The target is bacterial phosphopantetheine adenylyltransferase.

Target sequence: MNIAVYPGSFDPITNGHLDIIKRASQVFDKVVVGILVNPDKKGLFSIEEREKLISRVVKDMPNVEVRSFSGLLVDFMKEENIKVIIKGLRAMSDFEYEFQMALMNKKLNPDIETLFMMTCAQYSYLSSSSIKQVAMFGGCIKGLVPDEIIEDICKKSNNK

Starting minibinder sequence: GIRVEVTIRNGKIPSAAILRLAEKFRRARTLDDVKAALQEYKDTLLPQEDVDRPDEQSILLLRVADDKGETLVRFARFAKN

Predicted starting complex, target first:
């Protein structure tokens, strides 16, 4: 059984994230969308809110599960018997950093592999931070995030 | 040094462009070679990718290994046939 984790903050989930989840679901028997809990950083959405939003977006993907975790990713993976990390590459400037992180995780647990997926061109410049910025200034976010969560993002940003 | 193993999955015949890209990865011997091949893919093939229909695309799977055969990282790419 090939299980992978796709870790991230997902605050909020973007269409770039969803693109990777959809593609990963074609490669793996199970994909765990792993929300990293960072107690030192306030997000737009609480961890519980992120779980609900992502679950709504992926409800029609039976092999996609949503979880949250804190601490080291490799420890979560060991507890859950997950051996593959999925990472998105948006730009080639991230390549060397992400490769180094992949090697560090493998040093922590040699049974772990990292699978990189390049986002499609239309999402290569898309981030949760840019979504929050556009929404904060009243900009249209249709096409940038899953349609099912547009209203939630606008309400959280005090835009209506 | 590194070496790259390339697998193409999908029931459809990959395009010539996909096959040429696969061969460029197979010839890679350094991480810079891999980065250059990925940059070429990003610049030439990625803009035409169909995001909404991943099951209608070839799956390009790469295993990047060291000289001893140990897997360093993997890449997966869905490319238009």
């Amino acid at each position: 059984m090939n299980i992978a984790v796709y870790p991230g903050s997902f605050d909020p989930i973007t269409n770039g994230h969803l693109d990777i989840i959809k593609r990963a679901s074609q490669v793996f028997d199970k994909v765990v969308v792993g929300i990293l809990v960072n107690p030192d950083k306030k997000g737009l959405f609480s961890i519980e809110e992120r779980e609900k939003l992502i679950s709504r977006v992926v409800k029609d993907m039976p092999n996609v599960e949503v979880r949250s975790f804190s601490g080291l990713l490799v420890d979560f993976m060991k507890e859950e018997n997950i051996k593959v990390i999925i990472k998105g590459l948006r730009a080639m400037s991230d390549f060397e950093y992400e490769f180094q992180m992949a090697l560090m995780n493998k040093k922590l647990n040699p049974d772990i592999e990292t699978l990189f997926m390049m986002t499609c061109a239309q999402y290569s410049y898309l981030s949760s931070s840019s979504i929050k910025q556009v929404a904060m200034f009243g900009g249209c976010i249709k096409g940038l995030v899953p349609d099912e969560i547009i209203e939630d993002i606008c309400k959280k940003s005090n835009n209506k | 040094g590194i070496r790259v193993e390339v697998t193409i999955r999908n029931g459809k015949i990959p395009s010539a462009a996909i096959l040429r890209l696969a061969e460029k990865f197979r010839r890679a011997r350094t991480l810079d070679d891999v980065k250059a091949a990925l940059q070429e893919y990003k610049d030439t093939l990625l803009p035409q990718e169909d995001v909404d229909r991943p099951d209608e695309q070839s799956i390009l799977l790469l295993r990047v290994a060291d000289d001893k055969g140990e897997t360093l990282v993997r890449f997966a790419r869905f490319a238009k046939n």

All structures and binding outcomes described here are computational predictions, and none has been measured.

Q: What does F78Q, in the binder's third strand, do to the starting design?

A: It is predicted to diminish binding. F78 lies against the target's R23, V27 and M117, whereas Q78 makes a hydrogen bond to target Q26. Here the new polar bond apparently does not repay the loss of the ring's broad contact, and the starting design remains the best so far.

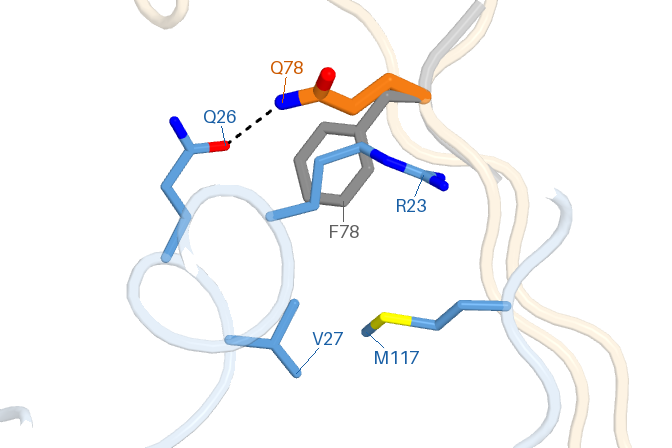
F78Q beside target R23, Q26, V27 and M117, with the old side chain in gray, the new one in orange and target residues in blue. Here and below, any dashes link polar atoms that lie close in one sampled model; only those that persist from model to model count as bonds in the text.

Q: How does L72A, on the same strand, fare?

A: The edit is predicted to be strongly deleterious and is dropped. L72 rests on the target's F99 and L103, a hydrophobic patch on a helix. With alanine, the binder cannot be placed reliably on the target, perhaps because a methyl group is too short to cover that patch.

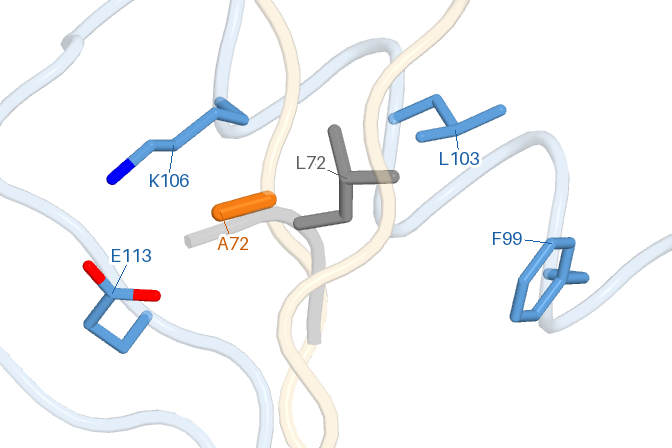
L72A with target F99, L103, K106 and E113.

Q: What if the binder takes an aspartate instead, as F78D?

A: Predicted binding falls sharply, so F78 stays. The ring's contacts with target R23, V27 and M117 shrink to a graze of R23. Elsewhere, binder K35 meets target E96 and binder R77 loses its like-charge approach to target R23, but these do not compensate. A charge opposite to arginine's seems a poor substitute for reach and packing.

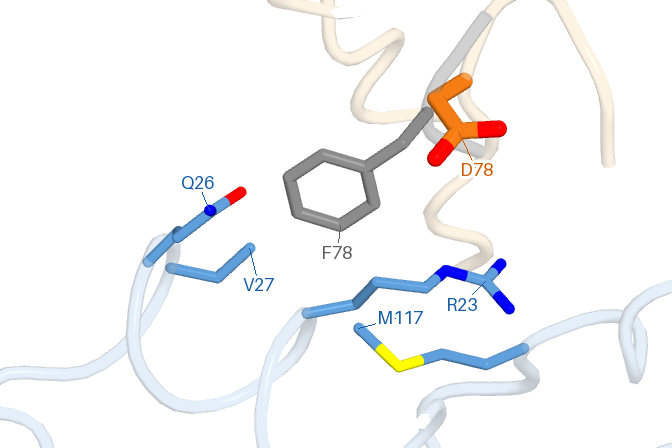
F78D with target R23, Q26, V27 and M117.

Q: What comes of F75R, midway along the binder's third strand?

A: It is predicted to diminish binding greatly and is not kept. F75 nestles among the target's L89, F95 and F116, while the arginine variant has no dependable bound arrangement. A likely reason is the cost of burying a charge among nonpolar side chains.

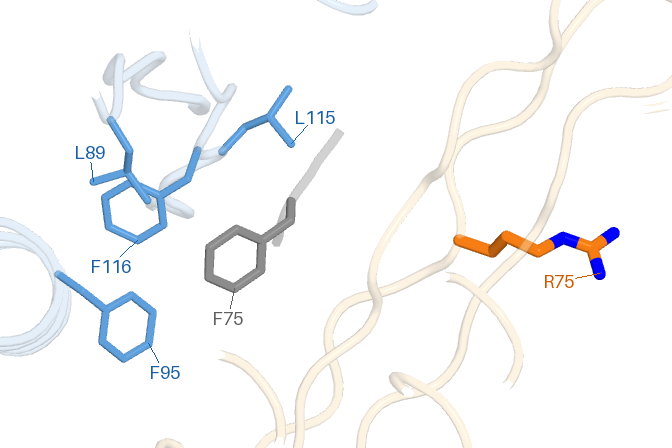
F75R laid onto the earlier design's pose, with target L89, F95 and F116.

Q: How does the binder's second helix respond to L46R?

A: This step is also predicted to be highly deleterious, and L46 is retained. The leucine touches target M118, a natural partner for a hydrophobic side chain. Arginine probably suits that surface poorly, though the variant's placement is too uncertain to show its contacts.

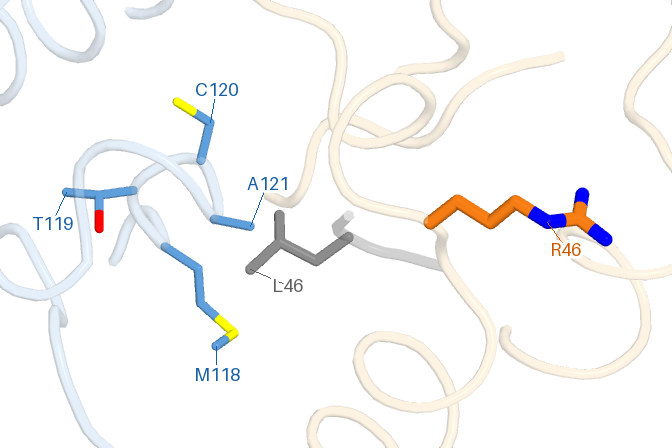
L46R superimposed on the earlier design's pose, with target M118, T119, C120 and A121.

Q: What is the effect of R74V, in the binder's third strand?

A: A large loss of binding is predicted, so the edit is discarded. R74 lies along target E113 and L115, forms a salt bridge with E113, and makes backbone hydrogen bonds with T114 and F116. V74 only brushes F116. The binder shifts, separating its F78 from target V27, while its V51 and P54 reach target Q26 and its R63 pairs with target E113. These new contacts seem unable to replace the strand pairing at position 74.

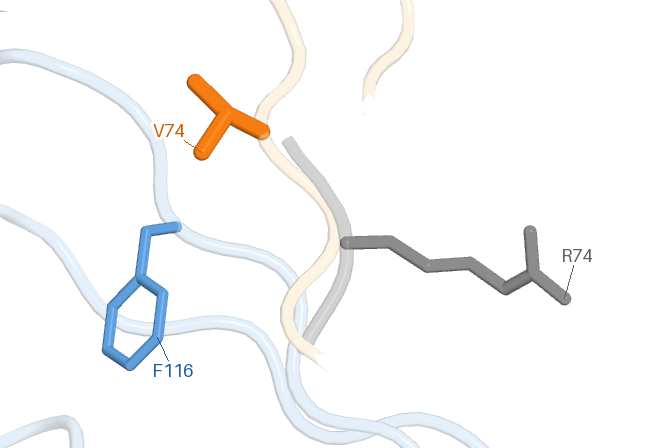
R74V near target F116, with the old binder laid onto the new pose.

Q: What happens with E49V, in a binder loop?

A: It is predicted to boost binding, making this variant the best design so far. E49 has no lasting contact with the target, and V49 merely skims target R23. The benefit may instead come from an accompanying shift of the binder: its R9 hydrogen-bonds to the backbone of target V27, its I59 meets target Q26 and V27, and its R77 no longer sits near the like charge of target R23.

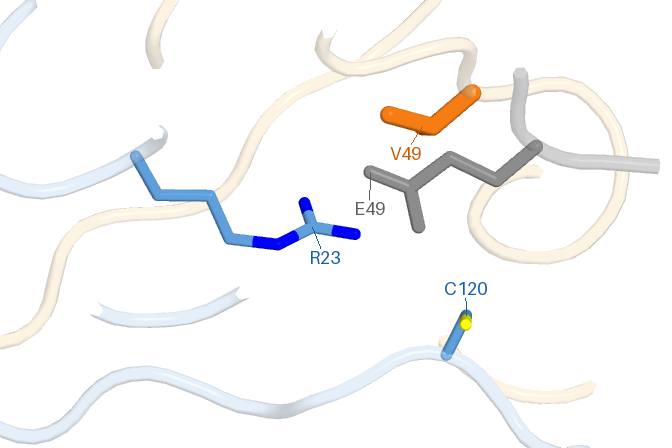
E49V with target R23 and C120.

Q: With E49V carried forward, what does L72M do?

A: The prediction is neutral, and leucine stays. In the best design so far, binder L72 contacts target L103, and M72 reaches both F99 and L103. Taken with the alanine result, this suggests that the position needs a sizeable hydrophobic side chain but tolerates different shapes.

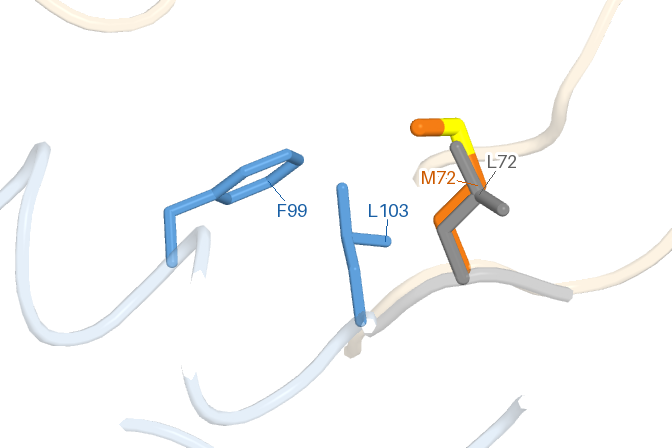
L72M with target F99 and L103.

Q: How does I59F, in the binder's second strand, turn out?

A: It is predicted to be severely deleterious and is set aside. I59 sits against target Q26 and V27, but F59 holds no consistent contact. Binder R9 also loses its hydrogen bond to target V27, and binder L46 and F78 part from target M118 and Q26, respectively. The larger ring may not fit where isoleucine does, disturbing the surrounding interface.

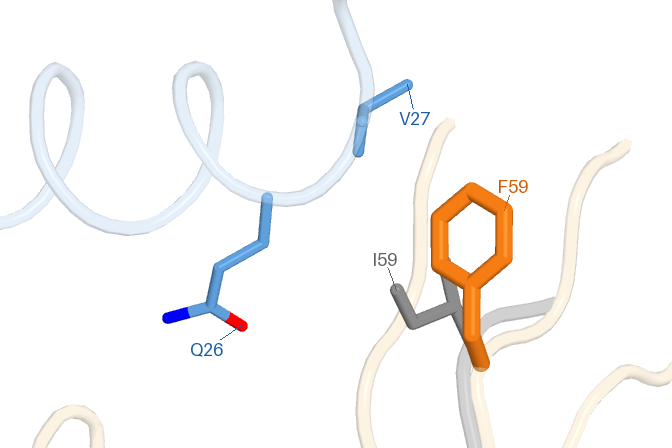
I59F with target Q26 and V27.

Q: What does V34L change in the binder's second helix?

A: The edit is predicted to be beneficial and joins E49V in the best design so far. V34 hardly reaches target F95, whereas L34 settles against it, and binder K35 gains contact with target E96. Leucine's extra carbon plausibly closes a gap beside the aromatic ring.

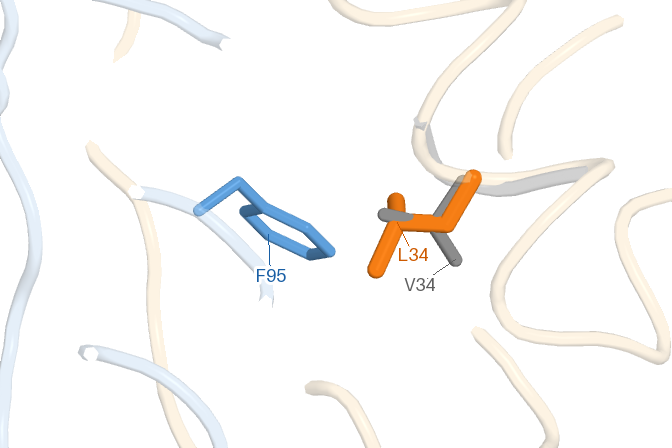
V34L with target F95.

Q: What about A76L, in the binder's third strand?

A: Binding is predicted to diminish, so alanine remains. L76 keeps A76's contacts with target L115 and M117 and its backbone bond to F116, and adds V27. Elsewhere, binder V49 meets target C120 and binder Q57 bonds to target R23. However, binder R9 and V51 lose their hydrogen bonds to target V27 and Q26, and binder D52 loses its salt bridge to target K22. The added bulk appears to cost more in polar bonds than it returns in packing.

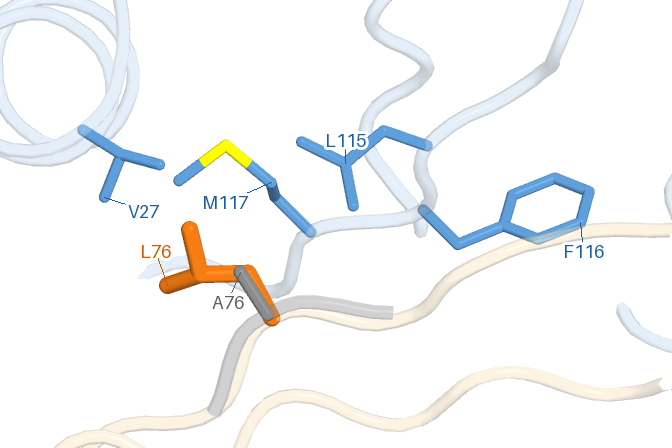
A76L with target V27, L115, F116 and M117.

Q: How does the binder do with the edit F78S?

A: Serine is predicted to be strongly deleterious and is not adopted. Binder F78 now spans target R23, Q26 and V27, while S78 makes only glancing contact with R23. Like aspartate, it is probably too short to engage this surface.

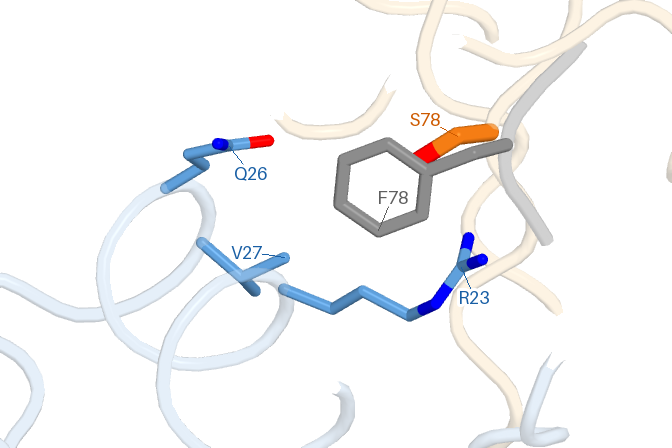
F78S with target R23, Q26 and V27.

Q: What does R27N do in the binder's first helix?

A: Predicted binding is essentially unchanged, and the edit is not carried forward. Neither arginine nor asparagine makes a sustained contact with the target, which probably explains why removing the charge matters little.

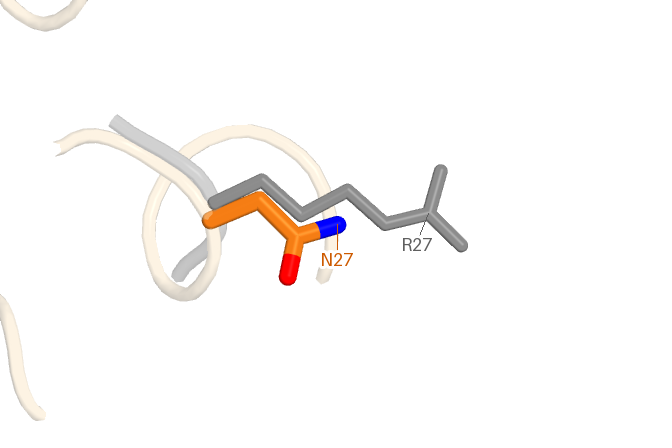
R27N on the binder, with no target residue near enough to draw.

Q: How does L31I, in the binder's second helix, compare?

A: This step is predicted to be neutral too, so L31 stays. Both side chains lean on target F95 and F99. These rings seem to accept either branching pattern when size and hydrophobic character are preserved.

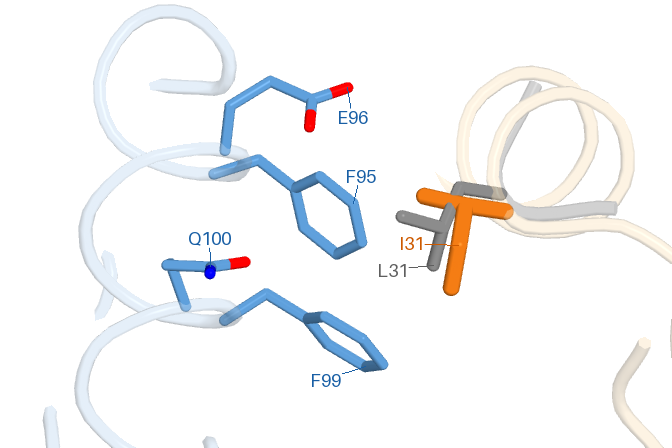
L31I with target F95, E96, F99 and Q100.

Q: What follows from R77L, in the binder's third strand?

A: It is predicted to boost binding greatly and enters the best design so far, alongside E49V and V34L. R77 only grazes target F116, M117 and M118, whereas L77 packs against M118. Binder Y41 also gains contact with that methionine, while binder L46 loses it. A nonpolar side chain probably matches this hydrophobic stretch better than a loosely engaged charge does.

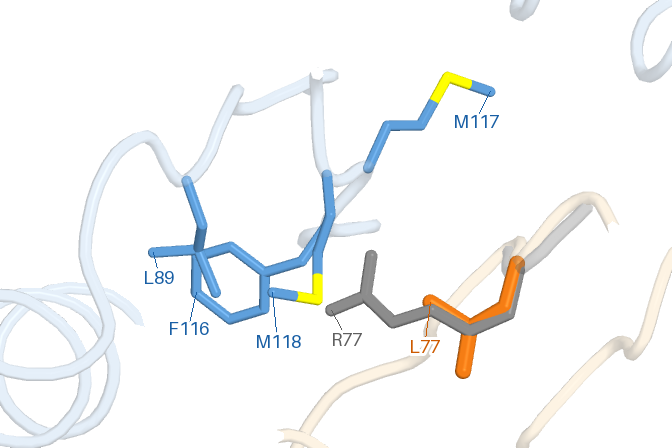
R77L with target L89, F116, M117 and M118.

Q: What does F78Q do in this updated binder?

A: Here it is predicted to be neutral, and F78 is kept. The ring contacts target R23, Q26 and V27. Q78 lies against R23 and hydrogen-bonds to both its backbone and Q26. Binder P54 also meets target Q26, and binder A76 trades target M117 for V27. Glutamine's fuller engagement with target R23 may explain why an edit that is deleterious in the starting design is tolerated here.

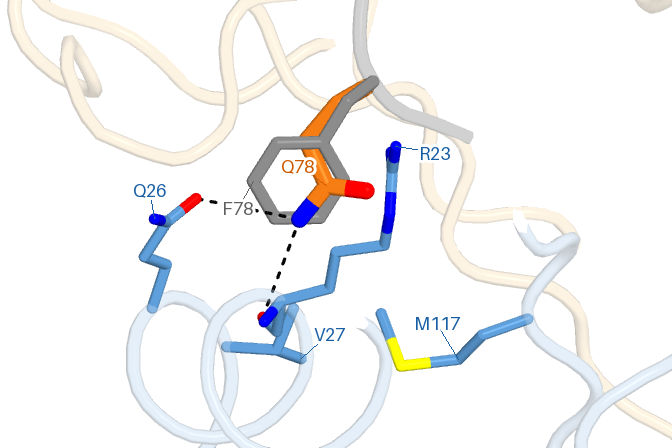
F78Q in the updated binder, with target R23, Q26, V27 and M117.

Q: Which design ranks highest overall?

A: The one carrying V34L, E49V and R77L. It is predicted to bind far better than the starting design, and its interface is modelled with confidence.

Final sequence: GIRVEVTIRNGKIPSAAILRLAEKFRRARTLDDLKAALQEYKDTLLPQVDVDRPDEQSILLLRVADDKGETLVRFALFAKN

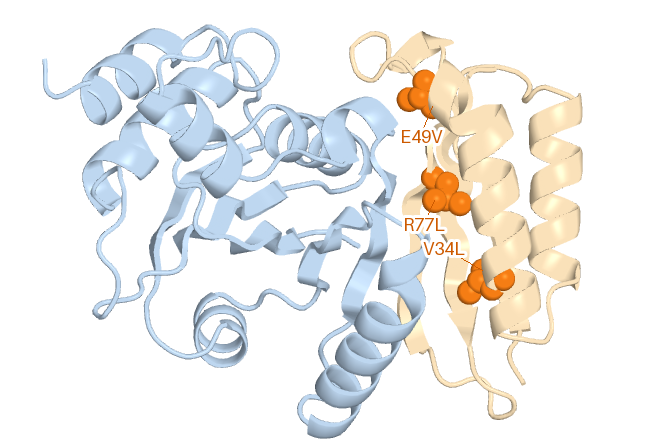
The whole final complex, with the target in pale blue, the binder in pale orange and the side chains that differ from the start as orange spheres.

Q: What does this target want from a binder?

A: The predictions favor a binder strand that pairs with the target's strand and is flanked by hydrophobic contacts. Binder R74 and A76 supply the backbone bonds to target T114 and F116, with R74 adding a salt bridge to target E113. Along that binder strand, the preference is for leucine or methionine at 72, phenylalanine at 75, a small alanine at 76 and leucine at 77, facing target M118. Phenylalanine is the dependable choice at 78, and glutamine matches it only in the later design.

On the binder's second helix, the predictions favor leucine or isoleucine at 31 and leucine at 34, covering the target's F95 and F99 patch, as well as leucine at 46. Elsewhere in the binder, valine is preferred to glutamate at 49, and isoleucine at 59 suits the surface around target V27.

The binder edits predicted to be worth avoiding are arginine at the hydrophobic positions 46 and 75, short side chains at 72 and 78, valine at 74, and extra bulk at 59 and 76.